Researcher: The target is a bacterial nucleotidyl transferase of the AbiEii/AbiGii toxin family.

Target sequence: MESHEFDEEEFFGAIERSGARALLIGRRALIAIGLPLVTFDYDYWVHIDDIERFNAALEALEHYPSVPPEEARKRGRYSIENGEHIDVMVARSKGTGDAALTFDEAWASREKVVFTERVSIAVPRAEDLVRTKRWASRNKDLADIQMIEAVLLQKKRGGAL

Starting minibinder: MSERERERLRERAQRAAKELTVEIEKLEEEGWDEGASPELMEEYRRKKEEFGELAYEYMKSLQ

Modeller: Every structure here, and every gain, loss or lack of change, is a computational estimate rather than a measurement.

Researcher: The first candidate changes binder Tyr58 to Val. The tyrosine, in helix 2, rests against target Pro36. Which direction does the predicted affinity move?

Modeller: Sharply downward, so the starting design remains the parent, the one to beat. Val58 loses Pro36 and only grazes target Gly34. Aromatic rings stack well against proline, and valine is probably too short to reach it.

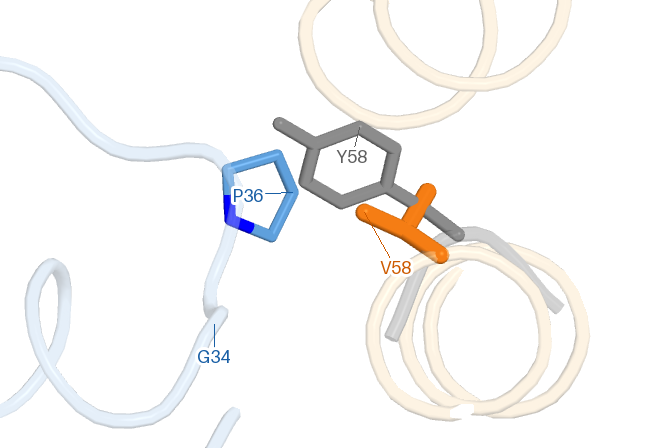
Binder Tyr58 to Val near target Gly34 and Pro36, with the old side chain gray, the new one orange and target residues blue. Only one of the repeated predictions is pictured each time, with dashes for its possible hydrogen bonds; only those that persist from model to model count as bonds in the text.

Researcher: Take Trp32 to Phe in the binder's loop, with Leu40 to Val, Tyr44 to Phe and Glu53 to Tyr in helix 2. Trp32 brushes target Gln146, Tyr44 hydrogen-bonds to it, Glu53 meets target Gln154, and Leu40 has no lasting contact. How would this candidate fare?

Modeller: It is predicted to be on par with the parent, which stays. Phe44 still lies against Gln146, Tyr53 skims Gln154, and Phe32 and Val40 make no stable contact. The hydrogen bond from Tyr44 may be dispensable.

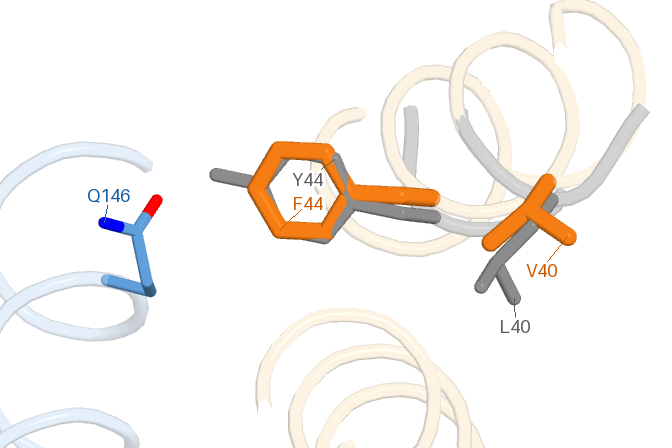
Binder Tyr44 to Phe and Leu40 to Val, with target Gln146.

Researcher: Binder Ala17, in helix 1, sits against target Met147. What verdict would you give Ala17 to Lys?

Modeller: Unfavourable; predicted binding falls steeply, and no reliable bound arrangement emerges. A long, charged side chain probably cannot fit where a methyl group meets a nonpolar surface.

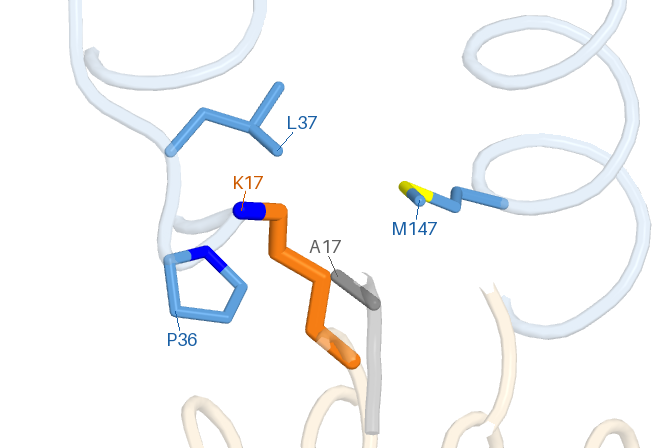
Binder Ala17 to Lys, with target Pro36, Leu37 and Met147.

Researcher: Now combine Ala17 to Leu, Lys18 to Glu, Pro38 to Arg and Lys48 to Met. Ala17 meets target Met147, while Lys18 and Pro38 lack steady partners. Lys48, in helix 2, hydrogen-bonds to target Gln146, forms a salt bridge with Glu149 and touches Ala150. Does the modelled complex tighten or loosen?

Modeller: It loosens greatly, leaving the binder's placement uncertain. Crowding at position 17 and the loss of lysine's polar contacts are both plausible causes.

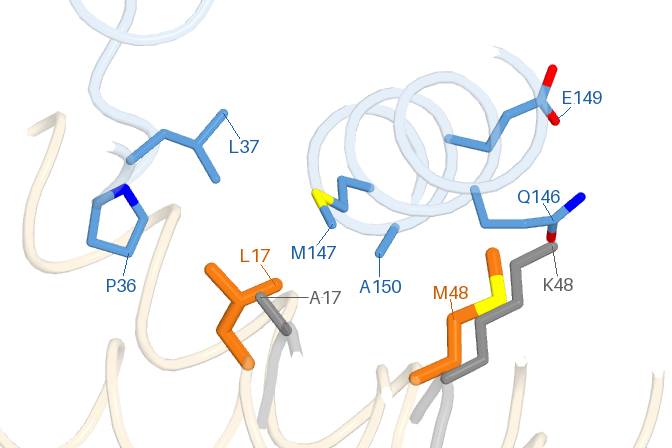
Binder Lys48 to Met and Ala17 to Leu, with target Gln146, Met147, Glu149 and Ala150.

Researcher: Claim: Ala17 to Gln alone, at that contact with target Met147, makes a better binder than the parent. Agree or disagree?

Modeller: Disagree; it is predicted to bind far worse. Gln17 reaches target Leu37 as well as Met147, but binder Thr21 loses target Ala143 and binder Glu28 loses target Leu142. The larger residue seems to lever helix 1 away, so a new contact need not be a gain.

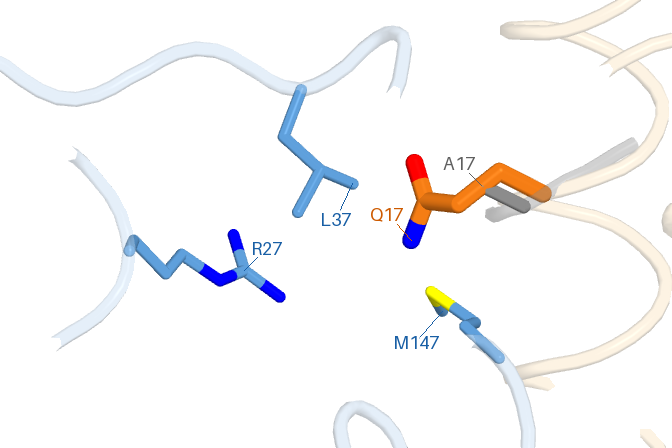
Binder Ala17 to Gln, with target Arg27, Leu37 and Met147.

Researcher: Binder Gln14, in helix 1, touches target Pro36. Binder Glu49, in helix 2, hydrogen-bonds to target Gln154 and forms a salt bridge with Arg157. Where does affinity go with Gln14 to Arg and Glu49 to Arg?

Modeller: Far downward in the prediction, with no trustworthy structure. Reversing the charge at position 49 could turn attraction to target Arg157 into repulsion, though Arg14 may contribute too.

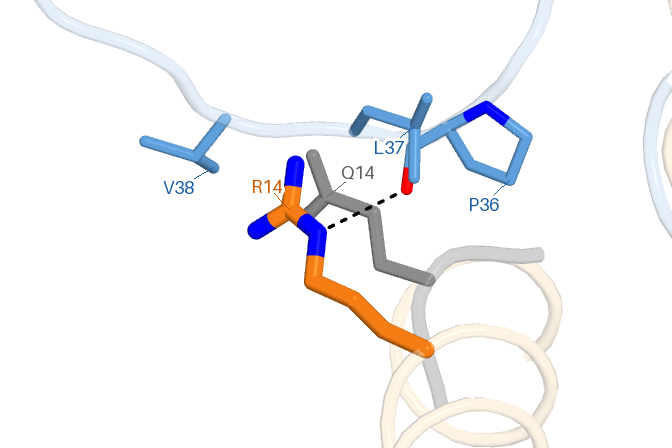
Binder Gln14 to Arg, with target Pro36, Leu37 and Val38.

Researcher: Ala13 in helix 1 contacts target Pro36, and Tyr56 in helix 2 lies along target Gln154 and Lys155. Were the binder to carry Ala13 to Met and Tyr56 to Asp, how would it fare?

Modeller: Much worse than the parent, by prediction, and its position is unresolved. Methionine may crowd the target's loop, while aspartate gives up the broad surface of a ring. Their effects cannot be separated here.

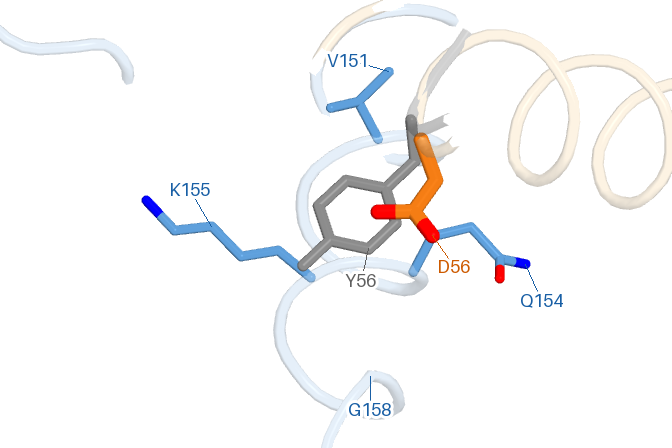
Binder Tyr56 to Asp, overlaid on the parent's pose, with target Val151, Gln154 and Lys155.

Researcher: What is your verdict on Lys48 to Leu with Glu49 to Trp? These binder residues make the salt bridges to target Glu149 and Arg157.

Modeller: Unfavourable; computed binding goes down. Leu48 rests on target Gln146 and Ala150, and Trp49 on Arg157, but their salt bridges and hydrogen bonds are gone. Binder Leu20 settles against target Met147, while binder Glu53 leaves Gln154. Nonpolar contact appears to be a poor replacement for charge pairing along this polar edge.

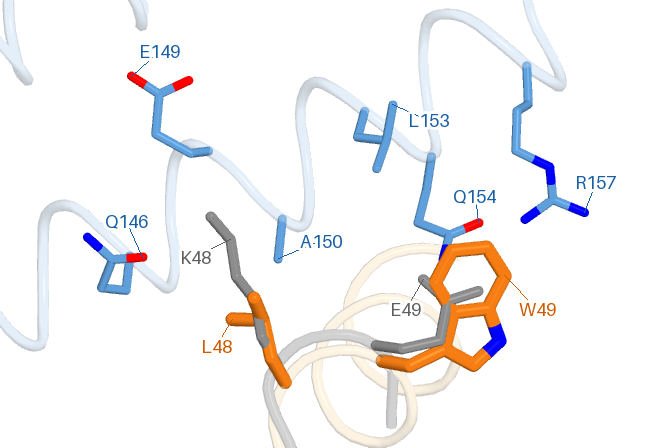
Binder Lys48 to Leu and Glu49 to Trp, with target Gln146, Glu149, Ala150, Gln154 and Arg157.

Researcher: Consider Leu20 to Pro, Thr21 to Ile, Tyr44 to Lys and Phe51 to Tyr. In the parent, Leu20 grazes target Met147, Thr21 meets Ala143, Tyr44 bonds to Gln146, and Phe51 in helix 2 spans Pro36 and Met147. Tighter or looser?

Modeller: The modelled complex is much looser, with no dependable geometry. Proline may break helix 1, and Tyr51 could bury a hydroxyl in nonpolar surroundings, but neither is tested alone.

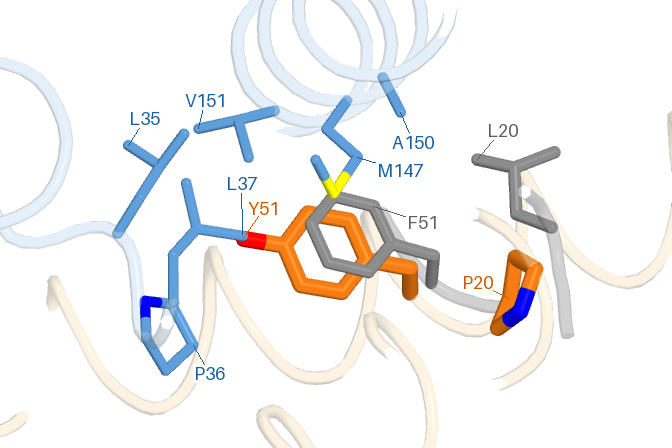
Binder Phe51 to Tyr and Leu20 to Pro, with target Pro36, Met147 and nearby residues.

Researcher: Binder Gly52, in helix 2, lightly contacts target Ala150, Val151 and Gln154. Claim: Gly52 to Phe, with Tyr44 to Met beside target Gln146, beats the parent. Do you agree?

Modeller: I disagree; expected binding is far weaker, and the binder cannot be placed with confidence. Glycine probably lets the helices of binder and target approach closely, which a ring would obstruct. Losing the ring at position 44 may also matter.

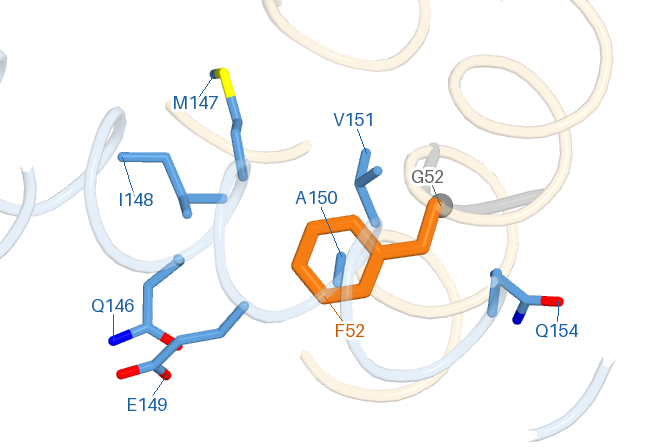
Binder Gly52 to Phe, overlaid on the parent's pose, with target Ala150, Val151 and Gln154.

Researcher: Which way does affinity move with Ala17 to Leu, facing target Met147, and Lys48 to Leu, facing target Gln146, Glu149 and Ala150?

Modeller: Steeply downward in the model, without a credible bound structure. The earlier Leu48 candidate keeps its placement and suffers less, which suggests that bulk at position 17 is the larger problem.

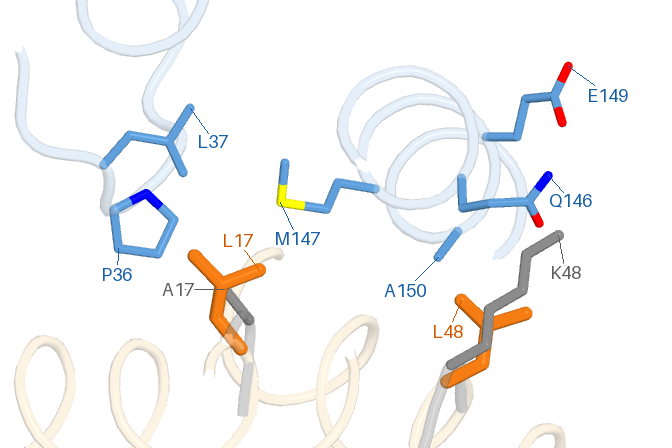
Binder Lys48 to Leu and Ala17 to Leu, with target Gln146, Met147, Glu149 and Ala150.

Researcher: Were the binder to carry just Tyr44 to Phe and Glu53 to Arg, at its contacts with target Gln146 and Gln154, how would it compare?

Modeller: It is predicted to bind better, and this candidate becomes the parent. Phe44 stays against Gln146 without the hydrogen bond, and Arg53 lies against Gln154. Binder Lys48 fits more closely against target Glu149, while binder Thr21 loses Ala143. Phe44 also appears in the earlier neutral candidate, so Arg53 may be helping, but neither is isolated and the contacts do not clearly explain the gain.

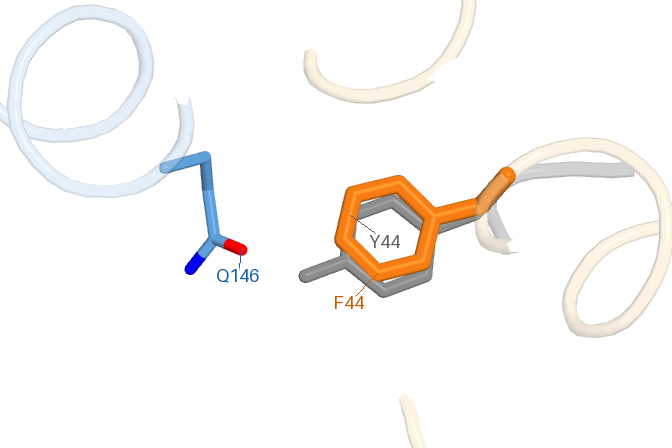
Binder Tyr44 to Phe, with target Gln146.

Researcher: Next come Ala13 to Trp, Ile24 to Val, Lys48 to Gln and Met59 to Phe. Ala13 meets target Pro36, and Lys48 pairs with target Glu149. Ile24 in helix 1 covers target Ala143 and Gln146, and Met59 in helix 2 nestles among target Gly34, Leu35 and Val151. Your verdict?

Modeller: Strongly unfavourable for predicted binding, with no clear docking. The rings may be too bulky beside the target's loop, and glutamine cannot keep the salt bridge. No single substitution can be blamed.

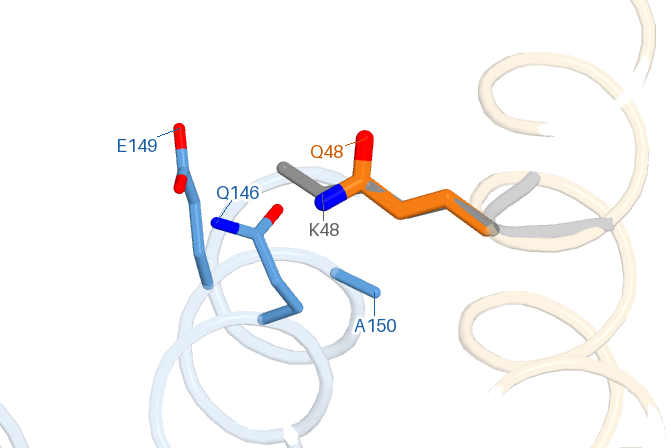
Binder Lys48 to Gln, overlaid on the parent's pose, with target Gln146, Glu149 and Ala150.

Researcher: Binder Glu28, in helix 1, touches target Leu142, and binder Tyr56 covers target Gln154 and Lys155. Do Glu28 to Tyr and Tyr56 to Ser tighten or loosen the modelled complex?

Modeller: They loosen it. Tyr28 adds target Asn139 and binder Thr21 regains Ala143, but Ser56 keeps only Gln154. Losing the ring against Lys155 may outweigh those additions.

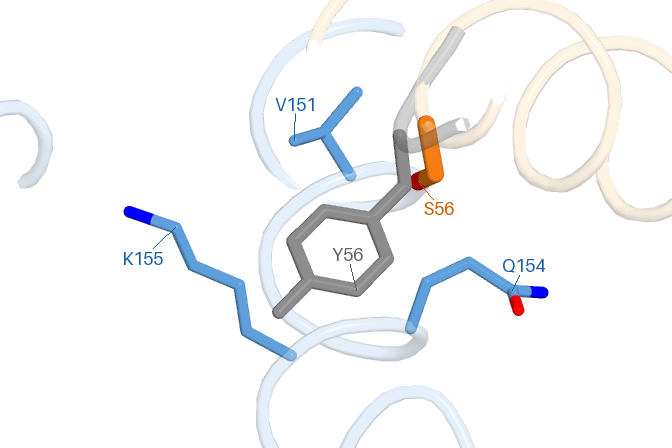
Binder Tyr56 to Ser, with target Val151, Gln154 and Lys155.

Researcher: Claim: Ala13 to Tyr, Ala17 to Asn, Phe44 to Leu and Phe51 to Ile improve the binder. The alanines and Phe51 line the patch formed by target Pro36 and Met147, and Phe44 meets target Gln146. Agree or disagree?

Modeller: Disagree; computed binding is far worse, and the arrangement is too uncertain to read. Enlarging the small residues while shrinking the aromatic ones probably spoils the match in shape.

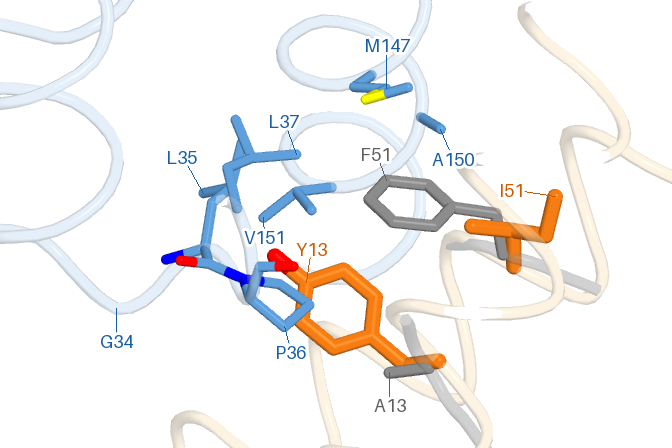
Binder Ala13 to Tyr and Phe51 to Ile, overlaid on the parent's pose, with target Pro36, Met147 and their neighbours.

Researcher: Which direction does predicted affinity take with Glu28 to Ile alone, at the contact with target Leu142?

Modeller: Upward, so Ile28 joins Phe44 and Arg53 in the parent. It keeps Leu142 and reaches target Asn139. Binder Trp32 now rests on target Gln146, while binder Lys48 packs less against that residue. A branched hydrocarbon likely suits the target's leucine better than a carboxylate does.

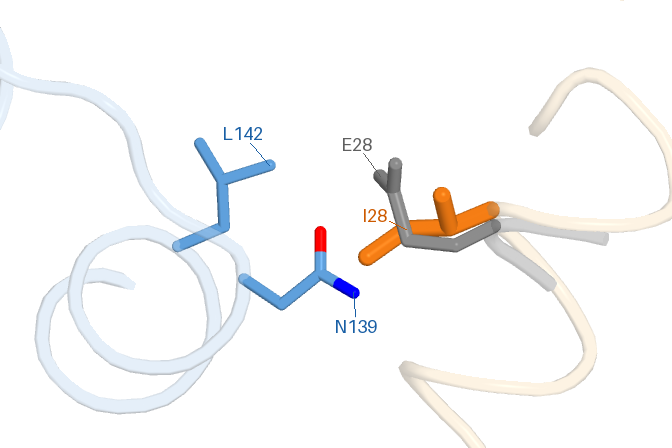
Binder Glu28 to Ile, with target Asn139 and Leu142.

Researcher: Its neighbour in helix 1, Glu29, has no persistent target contact. How would the binder fare with Glu29 to Lys?

Modeller: About level with the parent in the prediction, and the substitution is not kept. Lys29 finds no partner either, which probably explains why the charge reversal matters so little.

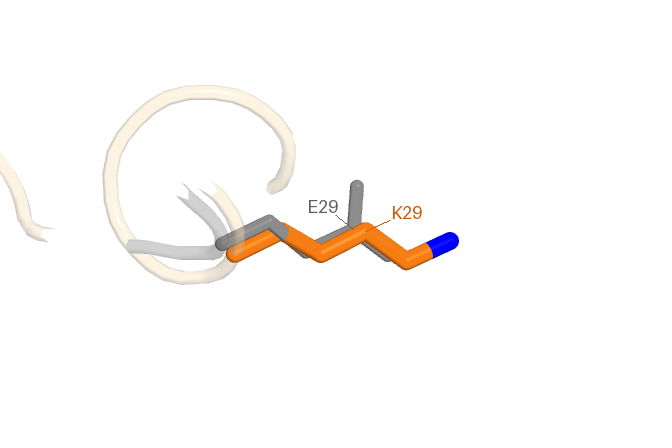
Binder Glu29 to Lys, with no target residue near enough to draw.

Researcher: What is the verdict on Ala13 to Asp, Ala17 to Leu, Leu20 to Phe and Ile24 to Met? This face of helix 1 runs past target Pro36, Met147, Ala143 and Gln146.

Modeller: Unfavourable; modelled binding drops a long way. Asp13 and Phe20 hold no steady contact, Leu17 shifts to target Pro36, and Met24 only skims Met147. Binder Thr21 moves onto Met147, binder Glu25 pairs with target Arg27, and binder Ile28 trades Asn139 for Ala143. Binder Gln14 and Trp32 lose their contacts. The added bulk seems to displace the whole helix.

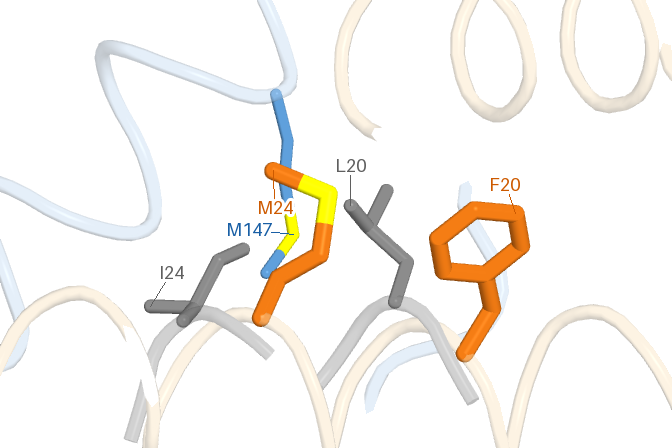
Binder Ile24 to Met and Leu20 to Phe near target Met147, with the parent overlaid on the new pose.

Researcher: Take Arg10 to Phe, Ile24 to Val and Ile28 to Glu in helix 1, with Pro38 to Glu in helix 2. Arg10 brushes target Pro36, Ile24 meets Ala143 and Gln146, Ile28 meets Asn139 and Leu142, and Pro38 has no regular partner. Does the modelled complex tighten or loosen?

Modeller: It tightens, and all four substitutions are kept. Phe10 lies against target Pro36 and Val38, and Val24 adds target Leu142. Glu28 retains only Leu142, and Glu38 stays unengaged. Binder Glu25 picks up Asn139, while binder Gln14 loses Pro36. A ring on the nonpolar loop is a plausible source of the gain, though it is not isolated. Since Ile28 helps on its own, its reversal may be a cost the others cover.

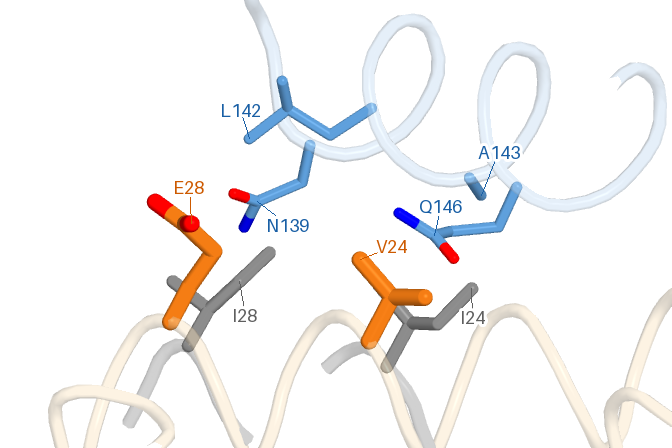
Binder Ile24 to Val and Ile28 to Glu, with target Asn139, Leu142, Ala143 and Gln146.

Researcher: Which design is best overall?

Modeller: That candidate, which is predicted to bind far better than the start and has a confidently modelled interface. It carries Arg10 to Phe, Ile24 to Val, Pro38 to Glu, Tyr44 to Phe and Glu53 to Arg, with position 28 back at glutamate.

Final sequence: MSERERERLFERAQRAAKELTVEVEKLEEEGWDEGASEELMEEFRRKKEEFGRLAYEYMKSLQ

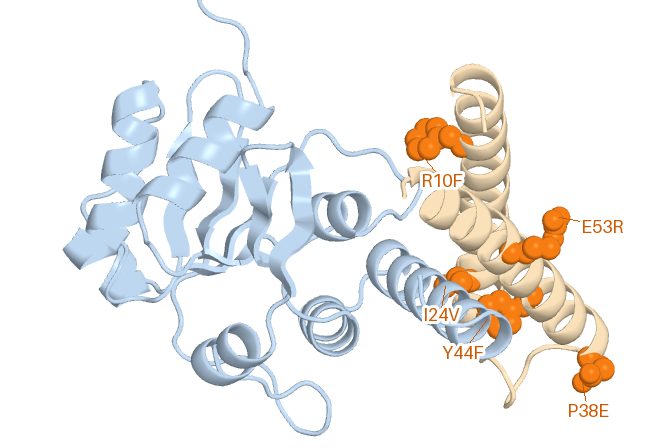
The final complex, with the target pale blue, the binder pale orange and side chains that differ from the start as orange spheres.

Researcher: What does this target want from a binder?

Modeller: The predictions favour nonpolar cover for the target's loop around Pro36, supplied by binder Phe10, Phe51, Tyr58 and Met59. They favour small residues where the chains come close: binder Ala17 against target Met147 most clearly, and probably binder Ala13, Gly52 and Ala55.

Along the target's helix, they favour complementary charges, with binder Lys48 facing Glu149 and binder Glu49 facing Arg157. Rings suit binder position 44 against target Gln146, where no hydroxyl seems necessary, and position 56 against target Gln154 and Lys155. Near target Leu142 and Ala143, modest branched side chains suit binder positions 24 and 28, although glutamate also serves at 28.

The predictions argue against enlarging binder Ala17 or trimming Tyr58 to valine. With less certainty, because those substitutions come in groups, they also argue against bulk at positions 13 and 52, proline within helix 1, and giving up the salt bridges at positions 48 and 49.